Antibody edits against a Microcystis transposase domain

The antibody covers a mostly helical surface of aromatic, aliphatic and polar side chains on the putative helix-turn-helix domain of a Microcystis transposase. All structures and binding changes here are computed predictions, not observations.

Target: MEKAYSFRFYPTPEQESLLRRTLGCVRLVYNKALHLRTQAWYERQERVGYAQTSSMLTEWKKQEELNFLNEVSCVPLQQGLRHLQTAFTNFFAGRK

Starting antibody Fv: VH: EVQLVQSGAEVKKPGSSVKVSCKASGGNFSKLLISWVRQAPGQGLEWMGGIYVMFGYINYAQKFQGRVTITADESTSTAYMELSSLRSEDTAVYYCARIEAKPKPPEMSWGQGTLVTVSS VL: NFMLTQPHSVSESPGKTVTISCTRSSGSIGDDPVYWYQQRPGSAPTTVIYRDDKRASGVPDRFSGSIDSSSNSASLTISGLKTEDEADYYCQSLDNISMSRVFGGGTKLTVL

The two are predicted to dock like this:
Amino acid sequence: MEKAYSFRFYPTPEQESLLRRTLGCVRLVYNKALHLRTQAWYERQERVGYAQTSSMLTEWKKQEELNFLNEVSCVPLQQGLRHLQTAFTNFFAGRK
Amino acid sequence: EVQLVQSGAEVKKPGSSVKVSCKASGGNFSKLLISWVRQAPGQGLEWMGGIYVMFGYINYAQKFQGRVTITADESTSTAYMELSSLRSEDTAVYYCARIEAKPKPPEMSWGQGTLVTVSS
Amino acid sequence: NFMLTQPHSVSESPGKTVTISCTRSSGSIGDDPVYWYQQRPGSAPTTVIYRDDKRASGVPDRFSGSIDSSSNSASLTISGLKTEDEADYYCQSLDNISMSRVFGGGTKLTVL
Repeated sequence: MEKAYSFRFYPTPEQESLLRRTLGCVRLVYNKALHLRTQAWYERQERVGYAQTSSMLTEWKKQEELNFLNEVSCVPLQQGLRHLQTAFTNFFAGRK
Repeated sequence: EVQLVQSGAEVKKPGSSVKVSCKASGGNFSKLLISWVRQAPGQGLEWMGGIYVMFGYINYAQKFQGRVTITADESTSTAYMELSSLRSEDTAVYYCARIEAKPKPPEMSWGQGTLVTVSS
Repeated sequence: NFMLTQPHSVSESPGKTVTISCTRSSGSIGDDPVYWYQQRPGSAPTTVIYRDDKRASGVPDRFSGSIDSSSNSASLTISGLKTEDEADYYCQSLDNISMSRVFGGGTKLTVL
């Protein structure tokens, strides 16, 4: 006989709201950086790296239209940029 | 060197959809940026959208947003463009074109084109 | 979004030099790479110039591309004009905000 176990996280309404905002911000940061890096590479044959996108994130947080990025922890935003760096490393190495 | 071969000409009625294929051979399909460009008779080139295949990252021209769907099938090395709610103004030759993501200079090469005629 | 404006047509005699302009309506022409395409009647376009001033493989050196920041334009220059150069020419650049590719309206080159 085989048993399956499932474990669930049950956030409060406030924790759920923060999680949704954080995930939305991570997706936005990731996609914005992906756009910049792919455009640089495909159009100009320039390699934009993690350090440059991390610096751009700092500048985005200063923009009025994007200052909501300051409402979430920077850790998951930076992790998004590191995941993107891994994707590009794999892309250039021919892995995936 | 990547070669692009497109599906054959189609005649469609207004209100229907068309799906044009673009099969890539040679090179690495996953590293391609595939763009779709159309040209109405006697008119200029008009960009419709494109896909960065490995990243699954798709951009659409604002004019076609909501009517165009671009996809890629890595197992067959084929990109697709589907245009819905066809109108007579959509009569055009539809091209796929590619840029390969290499360290060397990019070469944009074009498929042979697919004539889509929309007539009642 | 910006537009790229080209003259509708240009003409010149064999052996002479012609320049086709491509003017960007907003933002700097130098911010994004410019491509030039040649299209003969009934044929798919082919790349002549990529990334502002680089000739594509097999393109004669009498074709050259340039950028003029003061007029906010790109130019395709064809020297030693030949009758086989008679074609439509399109410039194209990238709107890096929307990741859209913008084509100029095209220029019909007639060699008289």

Numbering runs sequentially along each chain. Antibody residues are marked heavy or light, and unmarked residues belong to the target. Each candidate is built from and compared with the running best, initially the starting antibody.

Candidate 1 makes heavy P103K and light L94T. The proline has no consistent target contact, while the leucine rests against Q39 and E43. Do these edits leave affinity intact?

Result: No, predicted affinity drops. The candidate cannot be placed reliably on the target, so lost leucine packing is only a possible cause.

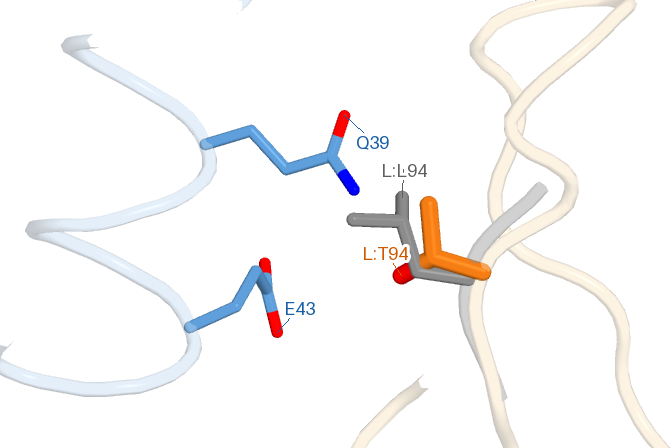
Light L94T is overlaid on the earlier pose near Q39 and E43, with the old side chain gray, the new one orange and target residues blue. In every panel, a dashed line is a polar contact in that particular model; the text counts only contacts that most of the models share.

Candidate 2 makes heavy P106A and light D32H. The proline lies against Q45, and the aspartate grazes Q39. Does the pair sacrifice binding strength?

Result: Yes, predicted strength falls. The modelled arrangement is too uncertain to show why.

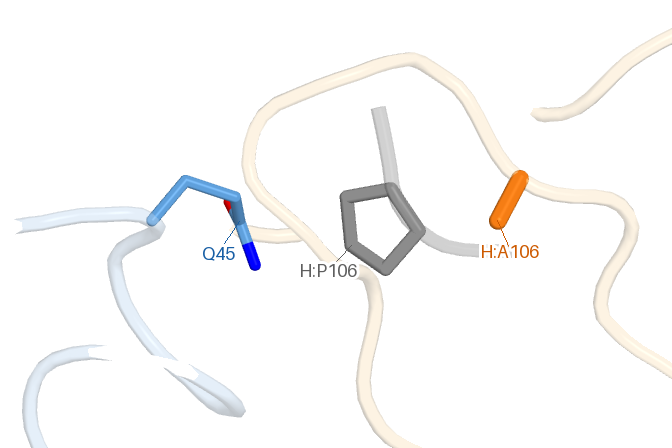
Heavy P106A is overlaid on the earlier pose beside Q45.

Candidate 3 makes heavy L32Q and light M99N. The leucine brushes Y42, and the methionine leans on H35. Would the complex be more or less stable?

Result: More stable, as modelled, and both edits carry forward. Heavy Q32 still only brushes Y42, while light N99 keeps the H35 packing and adds a hydrogen bond. An amide plausibly suits that polar ring, though neither edit is tested alone.

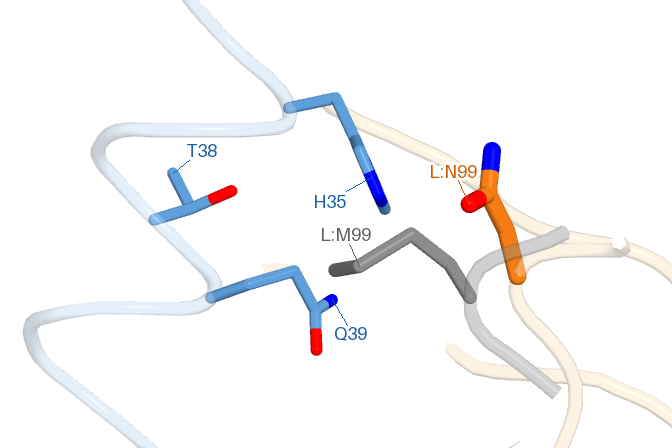
Light M99N is shown with H35, T38 and Q39.

Candidate 4 makes heavy M54F and light P33A. The methionine contacts F91, and the proline just reaches E43. Is it true that these edits would impair recognition?

Result: Not true; predicted recognition improves greatly, and this becomes the running best. Heavy F54 covers N90 as well as F91, while light A33 stays marginal. The broad aromatic ring is the likelier contributor, although the edits arrive together.

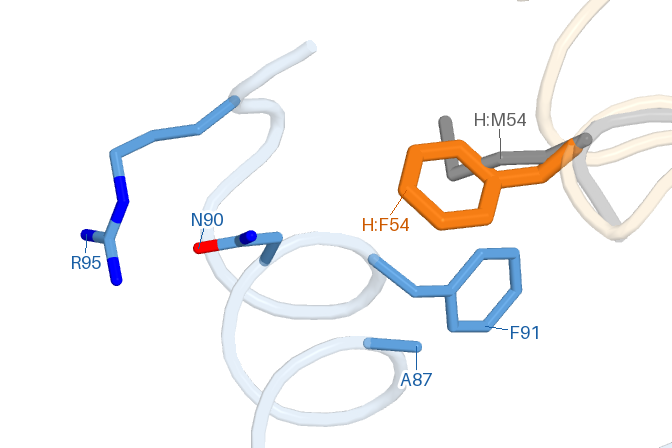
Heavy M54F is shown with A87, N90, F91 and R95.

Candidate 5 makes heavy F55M and heavy Y57L in CDR-H2. The phenylalanine nestles among L34, T38, A87, F88 and F91; the tyrosine touches L34 and hydrogen-bonds to H35. Which way do the edits push binding?

Result: Downward, in the prediction. Heavy M55 loses T38 and A87, and heavy L57 reaches T38 but cannot hydrogen-bond to H35. Contacts elsewhere come and go, apparently without making up for the two rings.

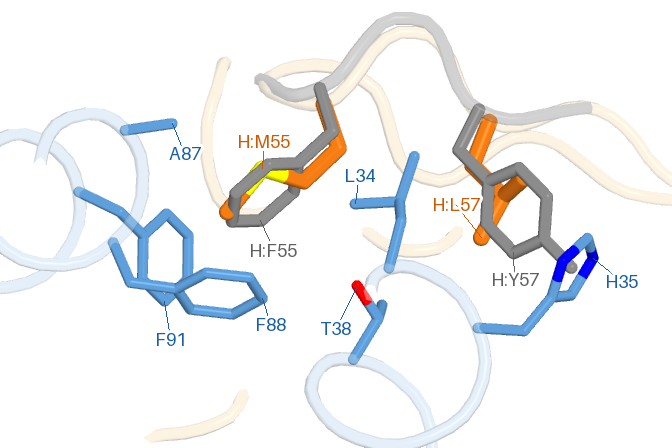
Heavy F55M and heavy Y57L are shown with L34, H35, T38, A87, F88 and F91.

Candidate 6 makes heavy P103K and light A33P. The heavy proline's backbone now hydrogen-bonds to Q45, and the alanine skims E43. What would you expect against the target?

Result: Expect stronger binding, probably; both edits enter the running best. Heavy K103 keeps the backbone bond, heavy A101 adds another to Q45, and the restored light P33 settles against E43. Either loop may fit better. Since candidate 1 shares the lysine, suspicion there shifts toward light L94T, though the backgrounds differ.

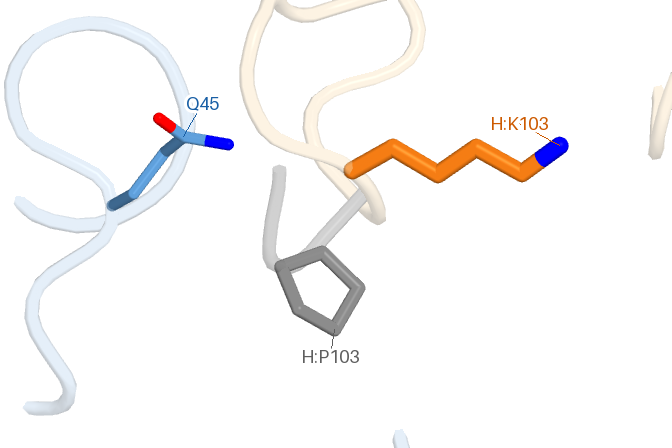
Heavy P103K is shown beside Q45.

Candidate 7 makes heavy I99Q and light N99E. The isoleucine grazes Y42, and the asparagine hydrogen-bonds to H35. Does affinity survive intact?

Result: No, computed affinity declines. Heavy Q99 bonds to the Y42 backbone, but light E99 and heavy Y57 lack hydrogen bonds to H35, and both backbone bonds to Q45 disappear. These losses probably outweigh the gain.

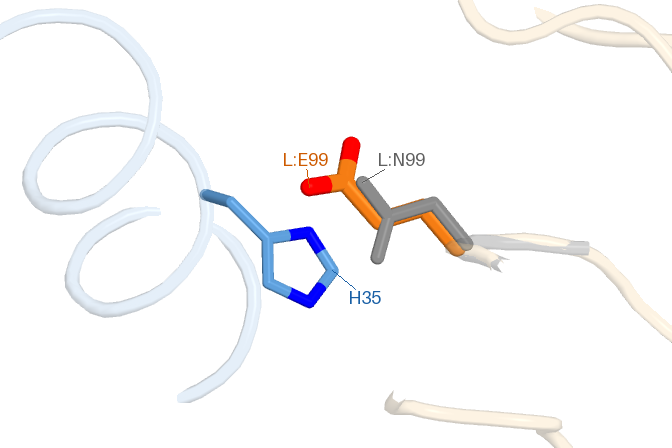
Light N99E is shown beside H35.

Candidate 8 makes heavy Y52A and light R51Y. The heavy tyrosine lies against T38 and Y42 and hydrogen-bonds to Q39; the arginine contacts E43 and R44. Is binding strength sacrificed?

Result: Yes, predicted binding weakens. Light Y51 adds Q45 packing and a bond to the Y42 backbone, but heavy A52 scarcely reaches Y42. Removing the heavy-chain ring probably leaves a costly gap.

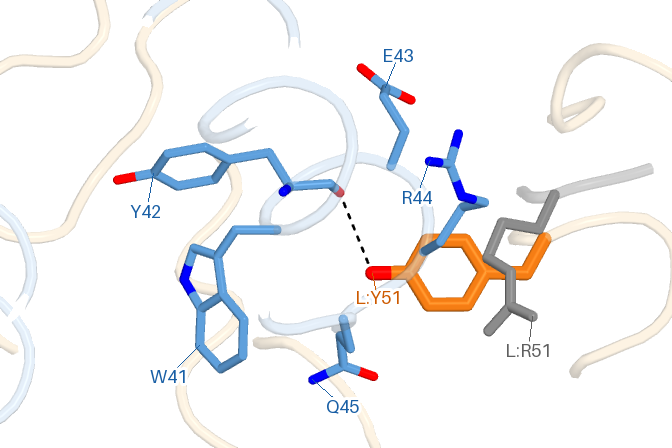
Light R51Y is shown with Y42, E43, R44 and Q45.

Candidate 9 makes heavy K104H and light L94T. The lysine rests on Q45 and the leucine on Q39. Would the complex gain or lose stability?

Result: It loses stability in the model. Both replacements make only glancing contact, the backbone bonds to Q45 vanish, and light Y35 stops packing against E43. Shorter side chains may loosen both CDR3 loops' fit.

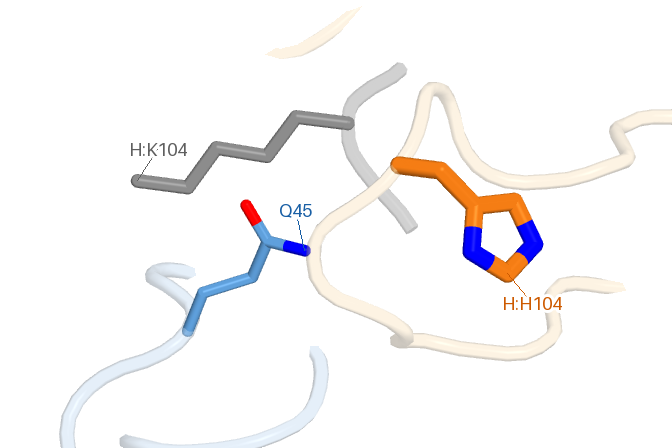
Heavy K104H is shown beside Q45.

Candidate 10 makes heavy F55H and heavy A101D. The phenylalanine occupies the patch around L34, F88 and F91; the alanine sits against W41 and Y42, its backbone bonded to Q45. Statement: these edits would impair recognition. True?

Result: True, predicted recognition suffers badly. No dependable structure emerges, but placing polar or charged groups against these hydrophobic surfaces is plausibly costly.

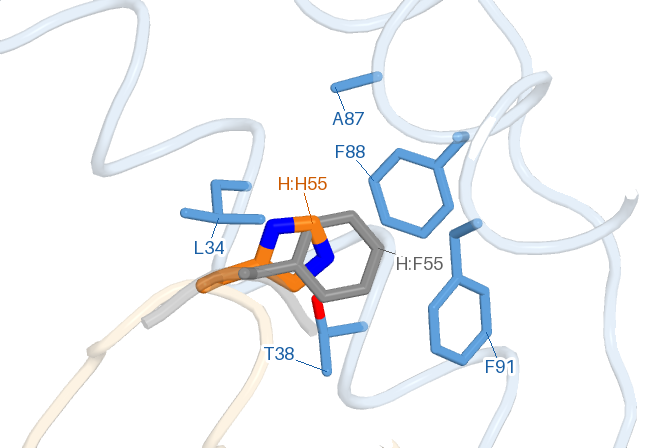
Heavy F55H is shown with L34, T38, A87, F88 and F91.

Candidate 11 makes heavy K31R and heavy I99L. The lysine contacts F91, hydrogen-bonds to that residue's backbone and bonds through its own backbone to Y42, which the isoleucine brushes. In which direction does binding move?

Result: Predicted binding stays about level, so the running best stands. Heavy R31 adds a bond to the F92 backbone, and heavy L99 sits more snugly on Y42. These extra contacts bring no clear benefit.

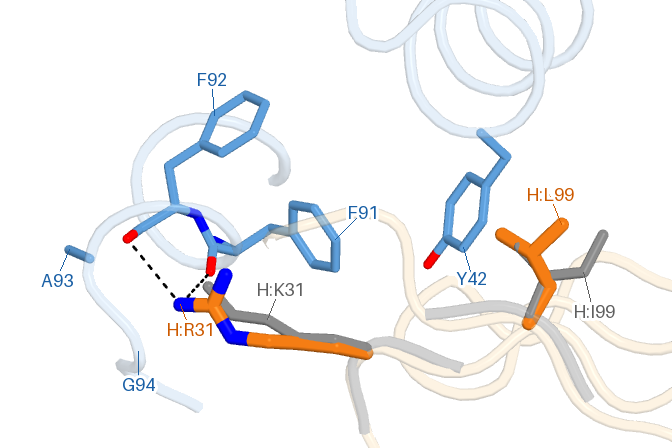
Heavy K31R and heavy I99L are shown with Y42, F91 and F92.

Candidate 12 makes heavy F54V and light R51L. The phenylalanine now spans N90, F91 and K96, and the arginine lies along E43 and R44. What should you expect?

Result: Expect much weaker binding. Heavy V54 retains only F91, and light L51 only R44. Both replacements probably lack the reach to cover the same surface.

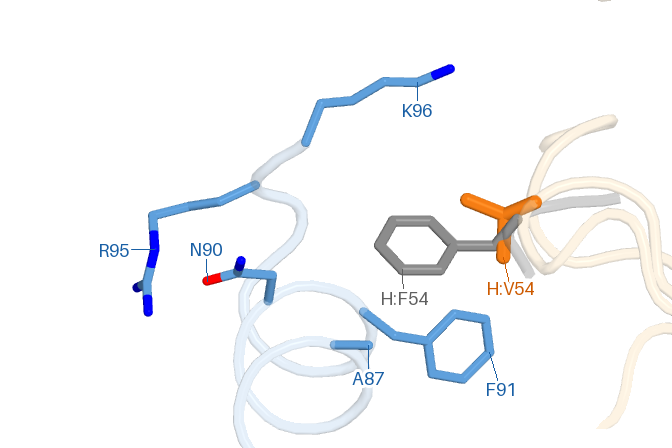
Heavy F54V is shown with N90, F91 and K96.

Candidate 13 makes heavy Y52K and heavy F55W. The tyrosine engages T38, Q39 and Y42, and the phenylalanine fills the neighbouring hydrophobic patch. Is affinity left intact?

Result: No, predicted affinity falls sharply, and the new contacts are uncertain. Lysine may be a poor substitute for a flat ring, and tryptophan may be too bulky for the patch.

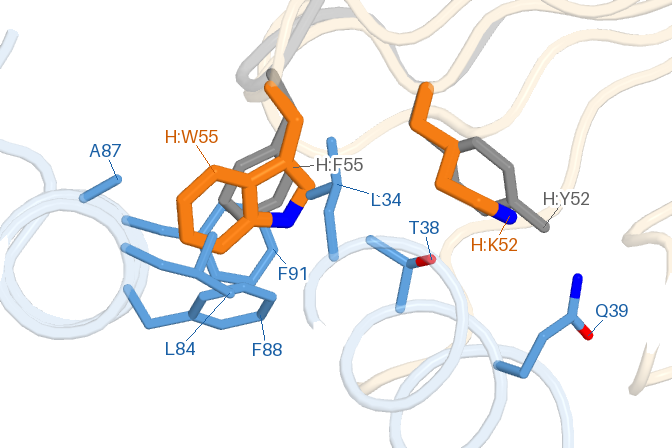
Heavy Y52K and heavy F55W are overlaid on the earlier pose near L34, T38, Q39, F88 and F91.

Candidate 14 makes light N96Y and light R101K in CDR-L3. The asparagine hydrogen-bonds to H35, and the arginine forms a salt bridge with E43. Do the edits cost binding strength?

Result: Yes, computed strength decreases. Light K101 preserves the bridge, but light Y96 finds no lasting contact. The missing H35 bond may matter, as may lost contacts from heavy A101 to Q45 and light Y35 to E43.

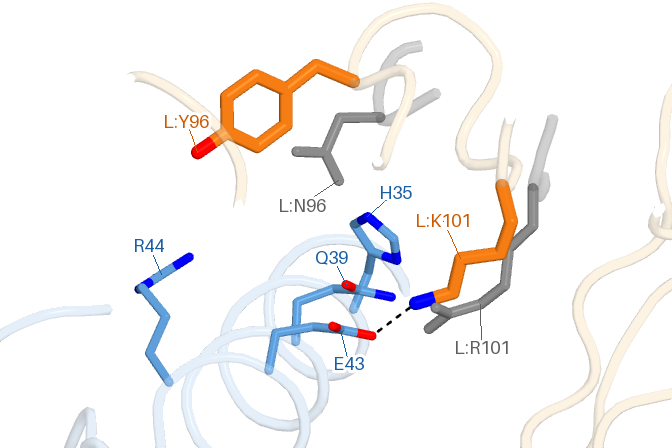
Light N96Y and light R101K are shown with H35, Q39, E43 and R44.

Candidate 15 makes light N99E and light R101Q, replacing a hydrogen-bond partner of H35 and the salt-bridge partner of E43. Would the complex be more or less stable?

Result: Less stable, by prediction. Neutral light Q101 hardly meets E43, and H35 loses the same bonds as in candidate 7. New contacts from light R51 to Q45 and the E43 backbone apparently cannot compensate.

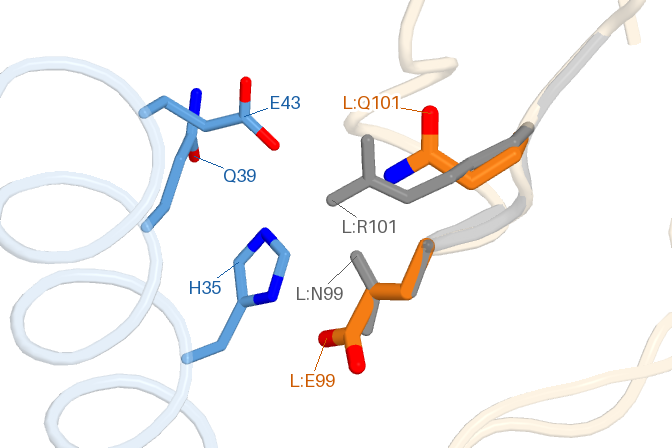
Light N99E and light R101Q are shown with H35, Q39 and E43.

Candidate 16 makes heavy F54K and light R101K. The phenylalanine covers N90, F91 and K96, and the arginine pairs with E43. True or false: recognition would suffer?

Result: True, and the predicted loss is large. Heavy K54 keeps F91 and bonds to the R95 backbone but gives up N90 and K96. Hydrogen bonds from heavy K31 to F91 and heavy Y52 to Q39 also disappear. Since light K101 keeps the salt bridge, losing the ring seems the likelier main cause.

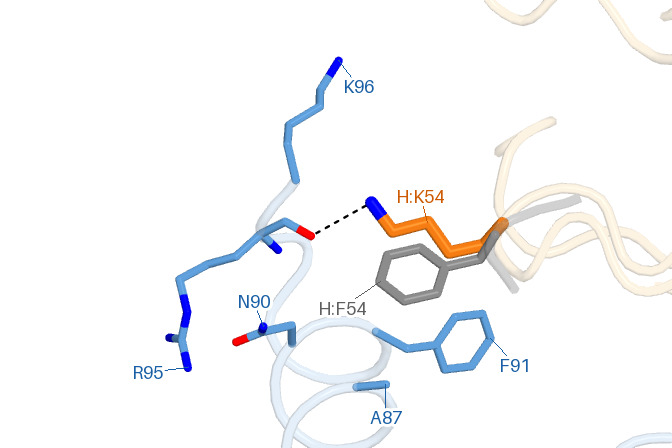
Heavy F54K is shown with N90, F91, R95 and K96.

The overall best is candidate 6, predicted to bind far better than the start. It carries heavy L32Q, heavy M54F, heavy P103K and light M99N, and its interface is modelled with confidence.

Final antibody: VH: EVQLVQSGAEVKKPGSSVKVSCKASGGNFSKQLISWVRQAPGQGLEWMGGIYVFFGYINYAQKFQGRVTITADESTSTAYMELSSLRSEDTAVYYCARIEAKKKPPEMSWGQGTLVTVSS VL: NFMLTQPHSVSESPGKTVTISCTRSSGSIGDDPVYWYQQRPGSAPTTVIYRDDKRASGVPDRFSGSIDSSSNSASLTISGLKTEDEADYYCQSLDNISNSRVFGGGTKLTVL

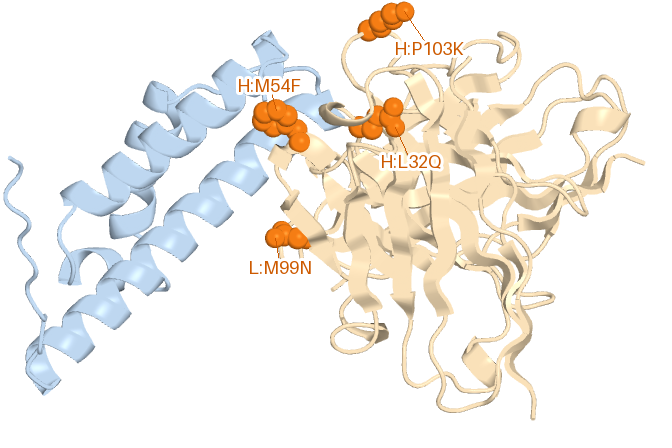
The final complex shows the target in pale blue and the antibody in pale orange, with side chains that differ from the start as orange spheres.

The predictions favor an aromatic CDR-H2 against this target: heavy F54 over N90 and F91, heavy F55 among L34, F88 and F91, heavy Y52 on T38 and Y42, and heavy Y57 beside H35. Around it, they favor neutral amides at light 96 and 99 for H35, arginine at light 101 for E43, and leucine at light 94 against Q39. Small heavy A101 suits W41 and Y42, while the CDR-H3 backbone bonds to Q45.

Because the edits come in pairs, each preference is an inference. On that evidence, the predictions argue against removing or resizing the CDR-H2 rings, putting acids at light 99 or heavy 101, and trading established contacts for a new hydrogen bond elsewhere.